Side-chain replacements at a nanobody interface with a Weissella phage protein

A phenylalanine at the end of a strand is the most distinctive residue of the site considered here, on a phage protein from Weissella. The site also presents a second phenylalanine, several valines, two lysines and an acidic stretch leading into a helix. The binder is a nanobody of 121 residues. All structures and outcomes are computed, so statements about binding describe the predicted quality of the interface and rest on no experiment.

Target sequence: MKAIKKPIPVDVWQAVAEKQFNGKTFIVIDGADPDEVKKLVAEGYKSIGNQKDLHFEVETLEGTMRGEIDDYLVRGVQGELYVIKKYIFEQTYDVIG

Starting nanobody: QVQLVESGGGLVQAGGSLRLSCAASGRTRSIFSMGWFRQAPGKEREFVAVVLWIDGDTDYAHSVKGRFTISRDNAKNTVYLQMNSLKPEDTAVYYCAVELATSKSGEYDYWGQGTQVTVSS

Predicted starting complex, target first:
């Protein structure tokens, strides 16, 4: 049996930059306003590291997923957060909005 | 593309107050910070104040700390600069500027038209 996955849109955010402000260093995700960032943190997103090992992580039921600058944070159709590598996202997704 | 519209400048006597506004439109979900800069005649443009979009943290130039307050209204994508205890040396064109999430740290890619503030003695 063969099947084609239904094209259901999901929310995505790209980690785009290392930023520094008042002694704080963090990864910035593009496309999220402050309220959305707070929600993502509550759902398991966090920015981790220092200048030598800056990355983000997502806590999942199967453990912690690691993402780097340029990778994507995704909220799946069931509301679950996960990480997709940049090159995989570019091969498998169309940005629609 | 972020568009910035400034208002609130004018003429005021020393010791007075003014409130500047800057409304952002366009790709406002890409904003990392919004700030105010100023340029007096014959001088270089200088930093005044900035507020981060992510957590509301602020920073100020030493020359205005304690007299100026930057604030934001997330619902309106607007920042304000409350300027109290104004001095003649505060006379300048005040510019609103945006640093995007995608910008290099400390680089401001979008600027307003400027609004004149004149403080008479």
């Amino acid at each position: 049996m063969k099947a084609i996955k239904k094209p259901i849109p999901v929310d995505v955010w790209q980690a785009v930059a290392e930023k520094q402000f008042n002694g704080k260093t963090f990864i910035v995700i593009d496309g999220a306003d402050p309220d959305e960032v707070k929600k993502l943190v509550a759902e398991g997103y966090k920015s981790i590291g220092n200048q030598k090992d800056l990355h983000f992580e997502v806590e999942t039921l199967e453990g912690t997923m690691r993402g780097e600058i340029d990778d994507y944070l995704v909220r799946g159709v069931q509301g679950e957060l996960y990480v997709i590598k940049k090159y995989i996202f570019e091969q498998t997704y169309d940005v629609i909005g | 593309q972020v568009q910035l519209v400034e208002s609130g400048g004018g003429l005021v006597q020393a010791g007075g107050s003014l409130r500047l506004s800057c409304a952002a439109s366009g790709r406002t979900r890409s904003i990392f910070s919004m700030g105010w800069f100023r340029q007096a005649p014959g001088k270089e443009r200088e930093f005044v104040a900035v507020v981060l979009w992510i957590d509301g943290d602020t920073d100020y130039a030493h020359s205005v700390k304690g007299r100026f307050t930057i604030s934001r209204d997330n619902a309106k994508n607007t920042v304000y600069l409350q300027m109290n205890s104004l001095k003649p040396e505060d006379t300048a064109v005040y510019y609103c500027a945006v640093e995007l999430a995608t910008s290099k740290s400390g680089e401001y890619d979008y600027w307003g038209q400027g609004t004149q503030v004149t403080v008479s003695s």

Numbering is sequential along each chain and follows no antibody scheme, and residues belong to the nanobody unless assigned to the target. In the starting model, Val50, Leu52, Asp57 and Asp59 of CDR2 gather around target Phe21, while Asp55 and Asp57 pair with target Lys24. CDR1 meets the stretch from target Asp30 to Asp33, and CDR3 engages target Lys19. Each trial modifies the parent sequence, meaning the best design up to that point.

1. The replacements Ser30→Gly and Asp57→Ser together score below the parent sequence. Glycine lacks the hydroxyl that hydrogen-bonds to target Asp30, and serine lacks the charge with which Asp57 pairs with target Lys24 while lying against target Phe21. The variant cannot be placed reliably on the target, and either loss could be responsible.

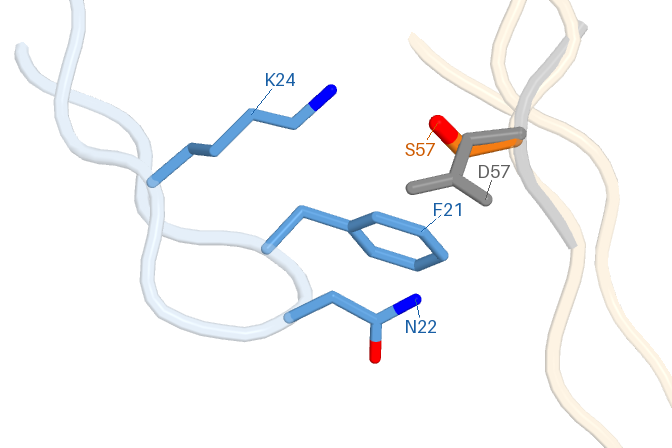
Asp57→Ser is overlaid on the parent pose beside target Phe21, Asn22 and Lys24, with the old side chain gray, the new one orange and target residues blue. Only one of the repeated predictions is pictured each time, with dashes for its possible hydrogen bonds; only those that persist from model to model count as bonds in the text.

2. Leu52→Ser leaves predicted affinity essentially unchanged, and the parent sequence is retained. Serine still touches target Phe21, while Phe32 gains contact with target Gln20 and Phe21, and Ile54 shifts from target Val37 to Phe26. Arg29 loses its backbone-to-backbone hydrogen bond with target Gly31 and its salt bridge with target Asp33. These gains and losses may roughly cancel.

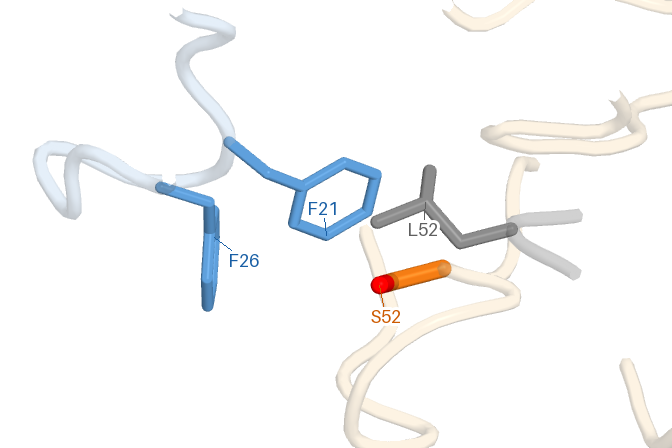
Leu52→Ser is shown with target Phe21 and Phe26.

3. Leu52→Phe with Ser105→Gly is predicted to impair binding. Leu52 rests against target Phe21, whereas Ser105 only grazes target Glu18, Lys19 and Gln20. A larger ring might crowd the target's phenylalanine, or glycine might loosen CDR3, but the new complex is too uncertain to distinguish these explanations.

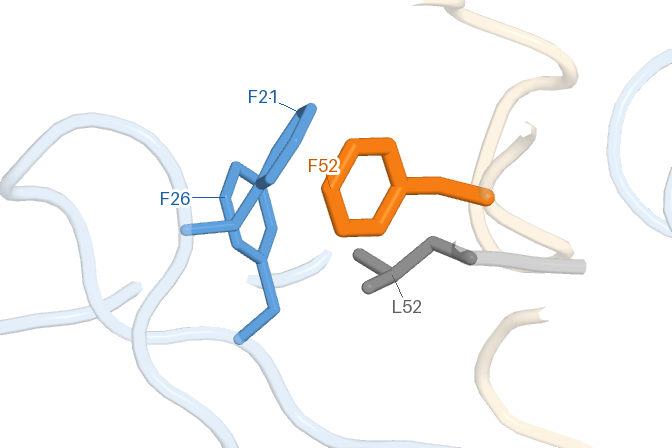
Target Phe21 and Phe26 are drawn beside Leu52→Phe.

4. With Ser30→Pro, Asp55→Val, Asp59→Glu and Ser105→Phe, predicted affinity decreases. The first two remove groups that bond to target Asp30 and Lys24, respectively. The others lengthen a side chain lying on target Phe21 and add bulk at the margin of the interface. No dependable binding mode emerges, and the cost cannot be assigned to one replacement.

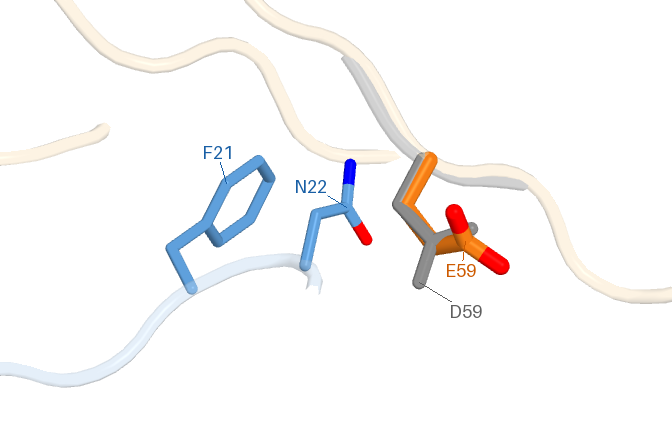
Asp59→Glu is superimposed on the parent pose near target Phe21 and Asn22.

5. The variant carrying Arg29→His and Glu99→Gln is inferior by the score. In the parent sequence, Arg29 hydrogen-bonds to target Gly31 and forms a salt bridge with target Asp33, while Glu99 forms another with target Lys19. Largely neutral side chains would be expected to forfeit both charge pairs, although the model leaves their actual contacts unresolved.

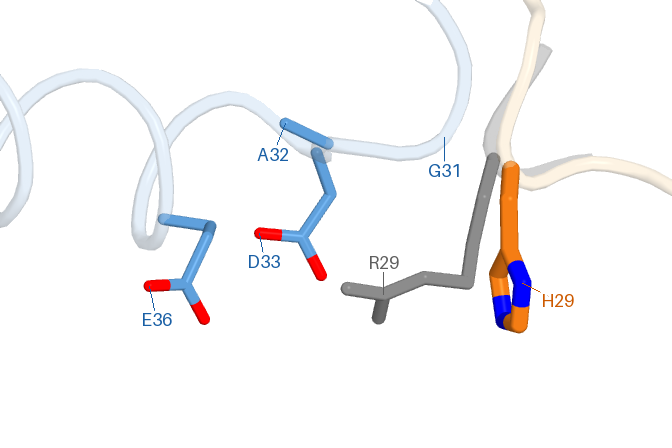
Arg29→His is laid onto the parent pose with target Gly31, Ala32, Asp33 and Glu36.

6. Combining Arg27→Tyr with Asp57→Pro is expected to reduce affinity. The original residues form salt bridges with target Asp30 and Lys24, respectively, and neither new residue is charged. Proline also restricts the backbone and could distort CDR2. These remain inferences, since the variant has no well-defined position on the target.

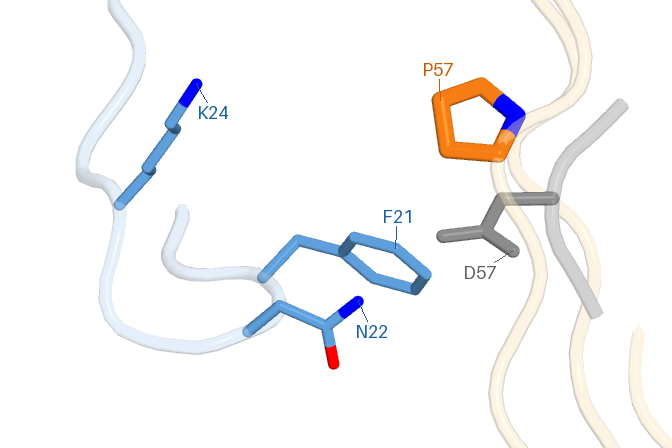
Asp57→Pro appears with target Phe21, Asn22 and Lys24.

7. Ala101→Pro, made alone, scores below the parent sequence. The alanine lies within marginal reach of target Val16, Ala17, Lys19, Val28 and Asp30, and the proline variant yields no trustworthy arrangement. Proline removes the backbone amide hydrogen and limits rotation, so it may disturb the way CDR3 runs alongside target Lys19.

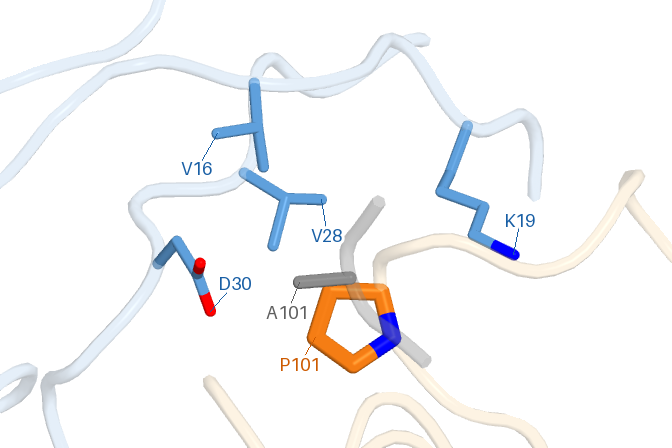
Ala101→Pro is shown among target Val16, Lys19, Val28 and Asp30.

8. When Asp57→Leu accompanies Asp59→His, predicted affinity decreases. Both aspartates lie against target Phe21, and Asp57 also pairs with target Lys24. Leucine and histidine can generally pack against an aromatic ring, yet no reliable complex results here. The loss of negative charge near the lysine is one plausible cause.

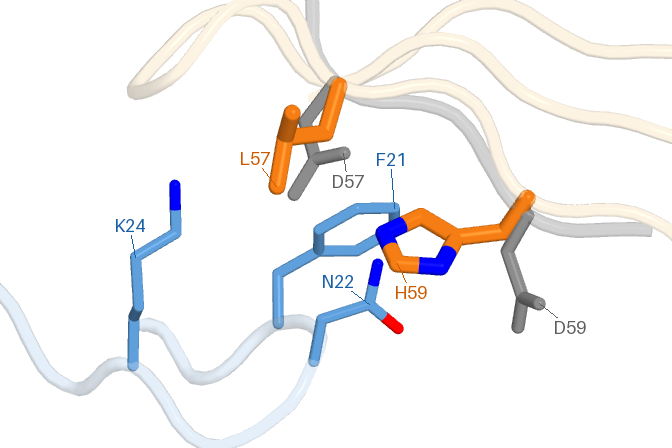
Asp57→Leu and Asp59→His are overlaid on the parent pose with target Phe21, Asn22 and Lys24.

9. Asp57→Glu, Asp59→Pro, Leu100→Gln and Ser105→Tyr are jointly predicted to impair binding. They alter two neighbours of target Phe21, a residue whose backbone bonds to target Lys19, and a peripheral serine. Keeping the charge at position 57 is evidently insufficient in this combination, but with the new contacts undetermined, the cause remains open.

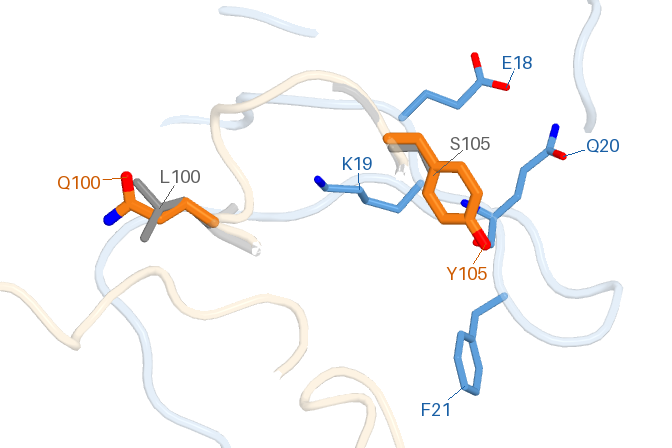
Leu100→Gln and Ser105→Tyr are placed on the parent pose beside target Glu18, Lys19, Gln20 and Phe21.

10. The pair Trp53→Gly and Ala101→Tyr is inferior to the parent sequence by the score. Glycine removes the broad ring that covers target Pro34, and tyrosine introduces a large ring where alanine only brushes the target. Lost packing and new crowding are both plausible, and the uncertain placement of the variant settles neither.

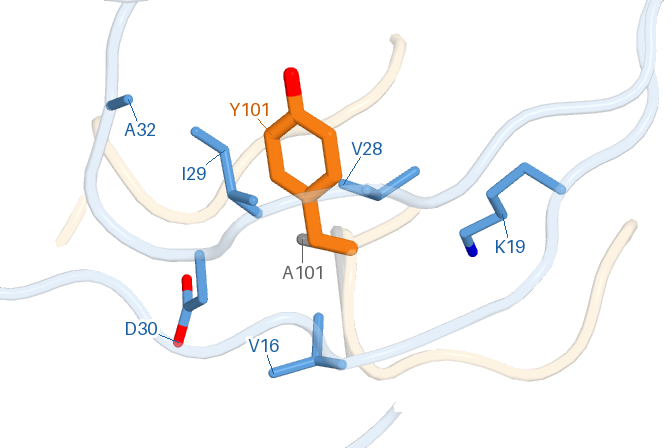
Ala101→Tyr is superimposed on the parent pose among target Val16, Lys19, Val28, Ile29, Asp30 and Ala32.

11. Introducing Ser30→Lys, Ile54→Leu, Asp55→Asn and Leu100→Val is expected to reduce affinity. The original residues contact target Asp30, Val37, Lys24 and Lys19, in that order. The set removes a hydroxyl and a negative charge and changes the branching of two aliphatic side chains. It gives no credible bound geometry, and the individual effects cannot be separated.

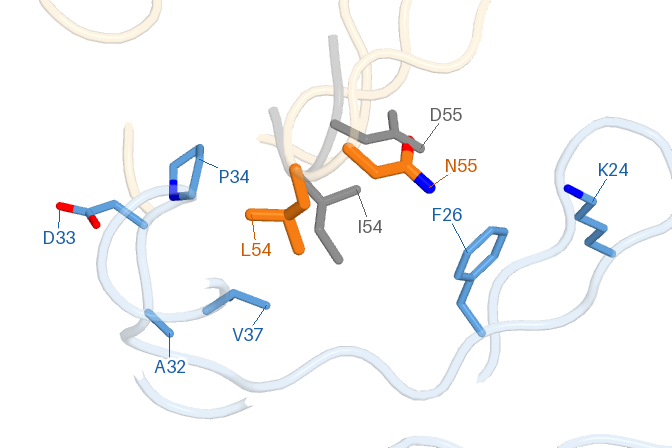
Ile54→Leu and Asp55→Asn appear with target Lys24, Phe26, Ala32, Asp33, Pro34 and Val37.

12. The variant carrying Arg29→Lys, Thr102→Ser, Ser103→Asn and Glu107→Asp scores above the parent sequence and takes its place. Lys29 keeps the packing and backbone-to-backbone bond with target Gly31, but loses arginine's other bond to that residue and its salt bridge with target Asp33. Ser102 still touches target Val16, the backbone at position 103 still bonds to target Lys19, and position 107 remains without steady contact. The unchanged Ala101 gains a backbone hydrogen bond to target Lys19, suggesting a better-seated CDR3, although no single replacement can be credited.

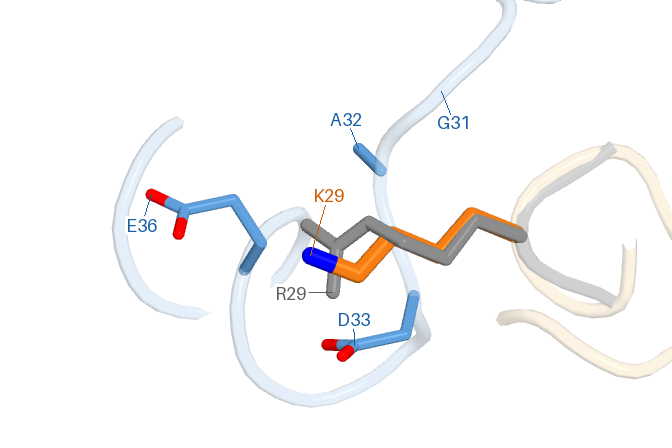
Arg29→Lys is shown beside target Gly31, Ala32, Asp33 and Glu36.

13. Ser30→Tyr with Asp59→Glu scores far below the new parent sequence. Tyrosine retains a hydroxyl but carries it much farther out, probably too far to reproduce the serine's bond to target Asp30. Glutamate may also disturb the packing of position 59 against target Phe21. Neither new side chain can be located with confidence.

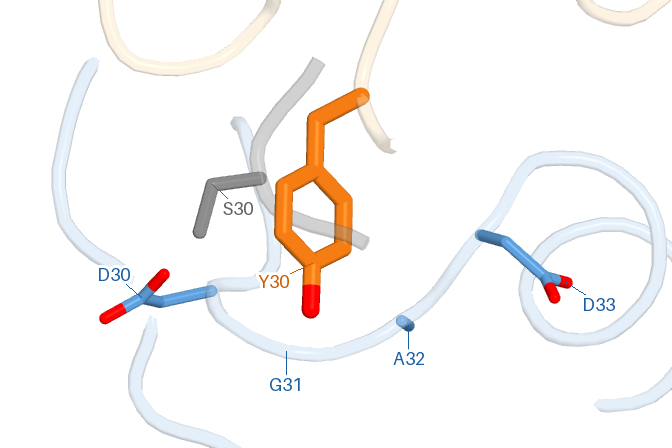
Target Asp30, Gly31, Ala32 and Asp33 are drawn with Ser30→Tyr.

14. With Trp53→Leu and Ala101→Leu, predicted affinity decreases sharply. Leucine offers less surface than tryptophan for covering target Pro34. Ala101 now rests against target Asp30 as well as bonding to target Lys19, and a leucine may be too long for that space. The complex is poorly defined, so either or both may contribute.

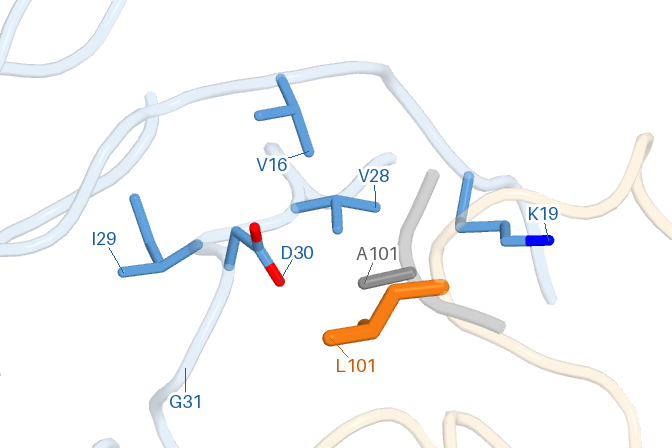
Ala101→Leu is shown among target Val16, Lys19, Val28, Ile29, Asp30 and Gly31.

15. The single replacement Ser30→Lys is predicted to impair binding severely. The serine hydrogen-bonds to target Asp30, and although lysine could in principle form a salt bridge there, the variant finds no convincing placement. Together with the less isolated results for glycine, proline and tyrosine, this suggests that a short hydrogen-bond donor suits the position better than a long, complementary charge.

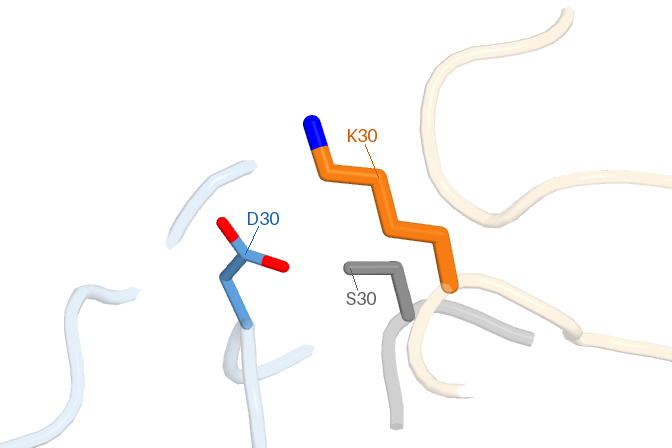
Ser30→Lys is drawn with target Asp30.

16. The combination of Lys29→Arg, Ser30→Ile, Asp57→Ala and Ala101→Asp is greatly inferior by the score. Arginine restores the starting residue beside target Gly31, but isoleucine lacks the hydroxyl that bonds to target Asp30. Alanine removes the carboxylate of Asp57, a residue that now bonds to target Asn22 as well as Lys24, and Asp101 would bring a like charge near target Asp30. Without a reliable model of the complex, these likely penalties cannot be ranked.

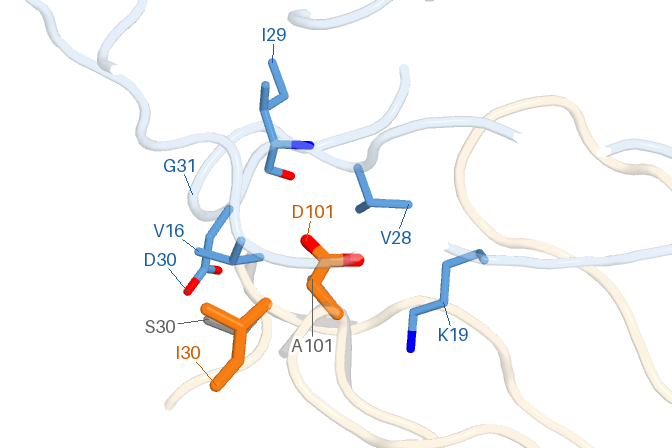
Ala101→Asp and Ser30→Ile are overlaid on the parent pose with target Val16, Lys19, Val28, Ile29, Asp30 and Gly31.

17. Ala101→Val, made alone, is expected to enhance affinity and is carried forward. Valine keeps the contact with target Asp30 and adds packing against target Val16 and Val28. Its backbone no longer bonds to target Lys19, Ser102 leaves target Val16, and Ser105 loses a hydrogen bond to the backbone of target Gln20. The added hydrophobic contact apparently outweighs these losses. A compact branched side chain may fill this space without the backbone constraint of proline, the reach of leucine or tyrosine, or the charge of aspartate.

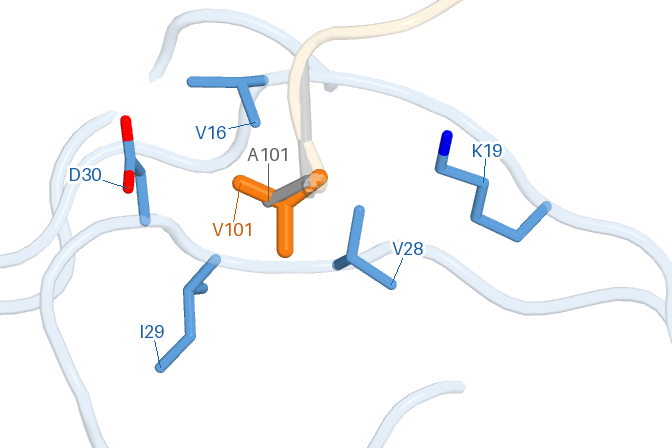
Ala101→Val appears among target Val16, Lys19, Val28, Ile29 and Asp30.

18. Ser33→Thr with Tyr108→Phe is superior by the score, and both replacements are retained. Ser33 has no steady contact, whereas threonine, with its extra methyl group, reaches target Phe21. Leu52 also gains contact with target Phe26. Neither residue at position 108 consistently touches the target, so threonine is the likelier contributor, though the trial does not isolate it.

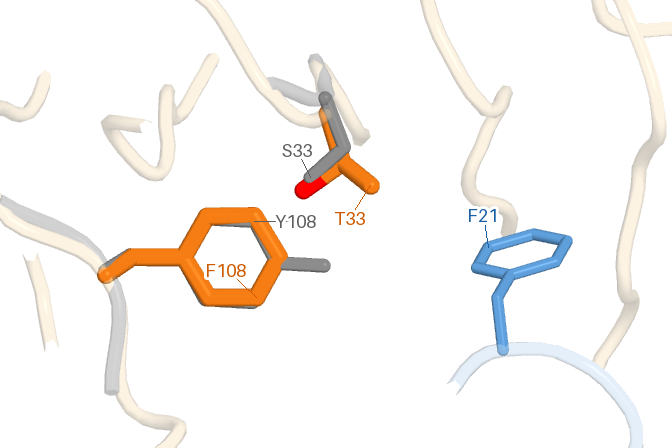
Ser33→Thr and Tyr108→Phe are shown with target Phe21.

The design from trial 18 is the best overall. It carries Arg29→Lys, Ser33→Thr, Ala101→Val, Thr102→Ser, Ser103→Asn, Glu107→Asp and Tyr108→Phe. It scores far above the starting nanobody, and its interface is predicted with moderate confidence.

Final nanobody: QVQLVESGGGLVQAGGSLRLSCAASGRTKSIFTMGWFRQAPGKEREFVAVVLWIDGDTDYAHSVKGRFTISRDNAKNTVYLQMNSLKPEDTAVYYCAVELVSNKSGDFDYWGQGTQVTVSS

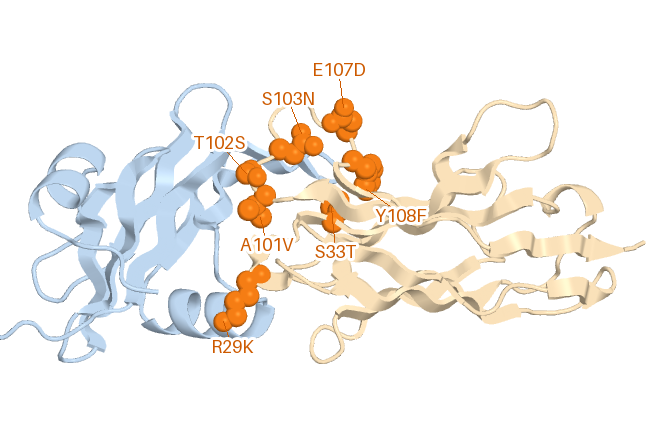
The whole final complex is shown with the target pale blue, the nanobody pale orange and the side chains that differ from the start as orange spheres.

The predictions favor a binder that surrounds target Phe21 with modestly sized side chains, here Thr33, Val50, Leu52 and Asp57, with serine also tolerated at position 52. Hydrophobic contact continues through Phe32 on target Phe26 and Val28, Trp53 on target Pro34, and Ile54 on target Pro34 and Val37. At position 101 the preferred residue is valine, whose compact nonpolar side chain meets target Val16 and Val28.

Around this packing, the favored design matches the target's charged groups. Arg27 and the short hydroxyl of Ser30 engage target Asp30, Lys29 pairs with target Glu36, and the acidic Asp57 and Glu99 pair with target Lys24 and Lys19. The backbones of Lys29 and Thr58 bond to target Gly31 and Asn22, and those of Leu100 and Asn103 to target Lys19.

The clearest choices to avoid are lysine at position 30 and proline at position 101, each predicted to impair binding on its own. The predictions also disfavor other replacements of Ser30, the loss of Trp53, Asp57 or Asp59, the removal of charge at positions 27, 55 or 99, and long or acidic side chains at position 101. That advice is less certain, because it comes entirely from trials in which several residues change together.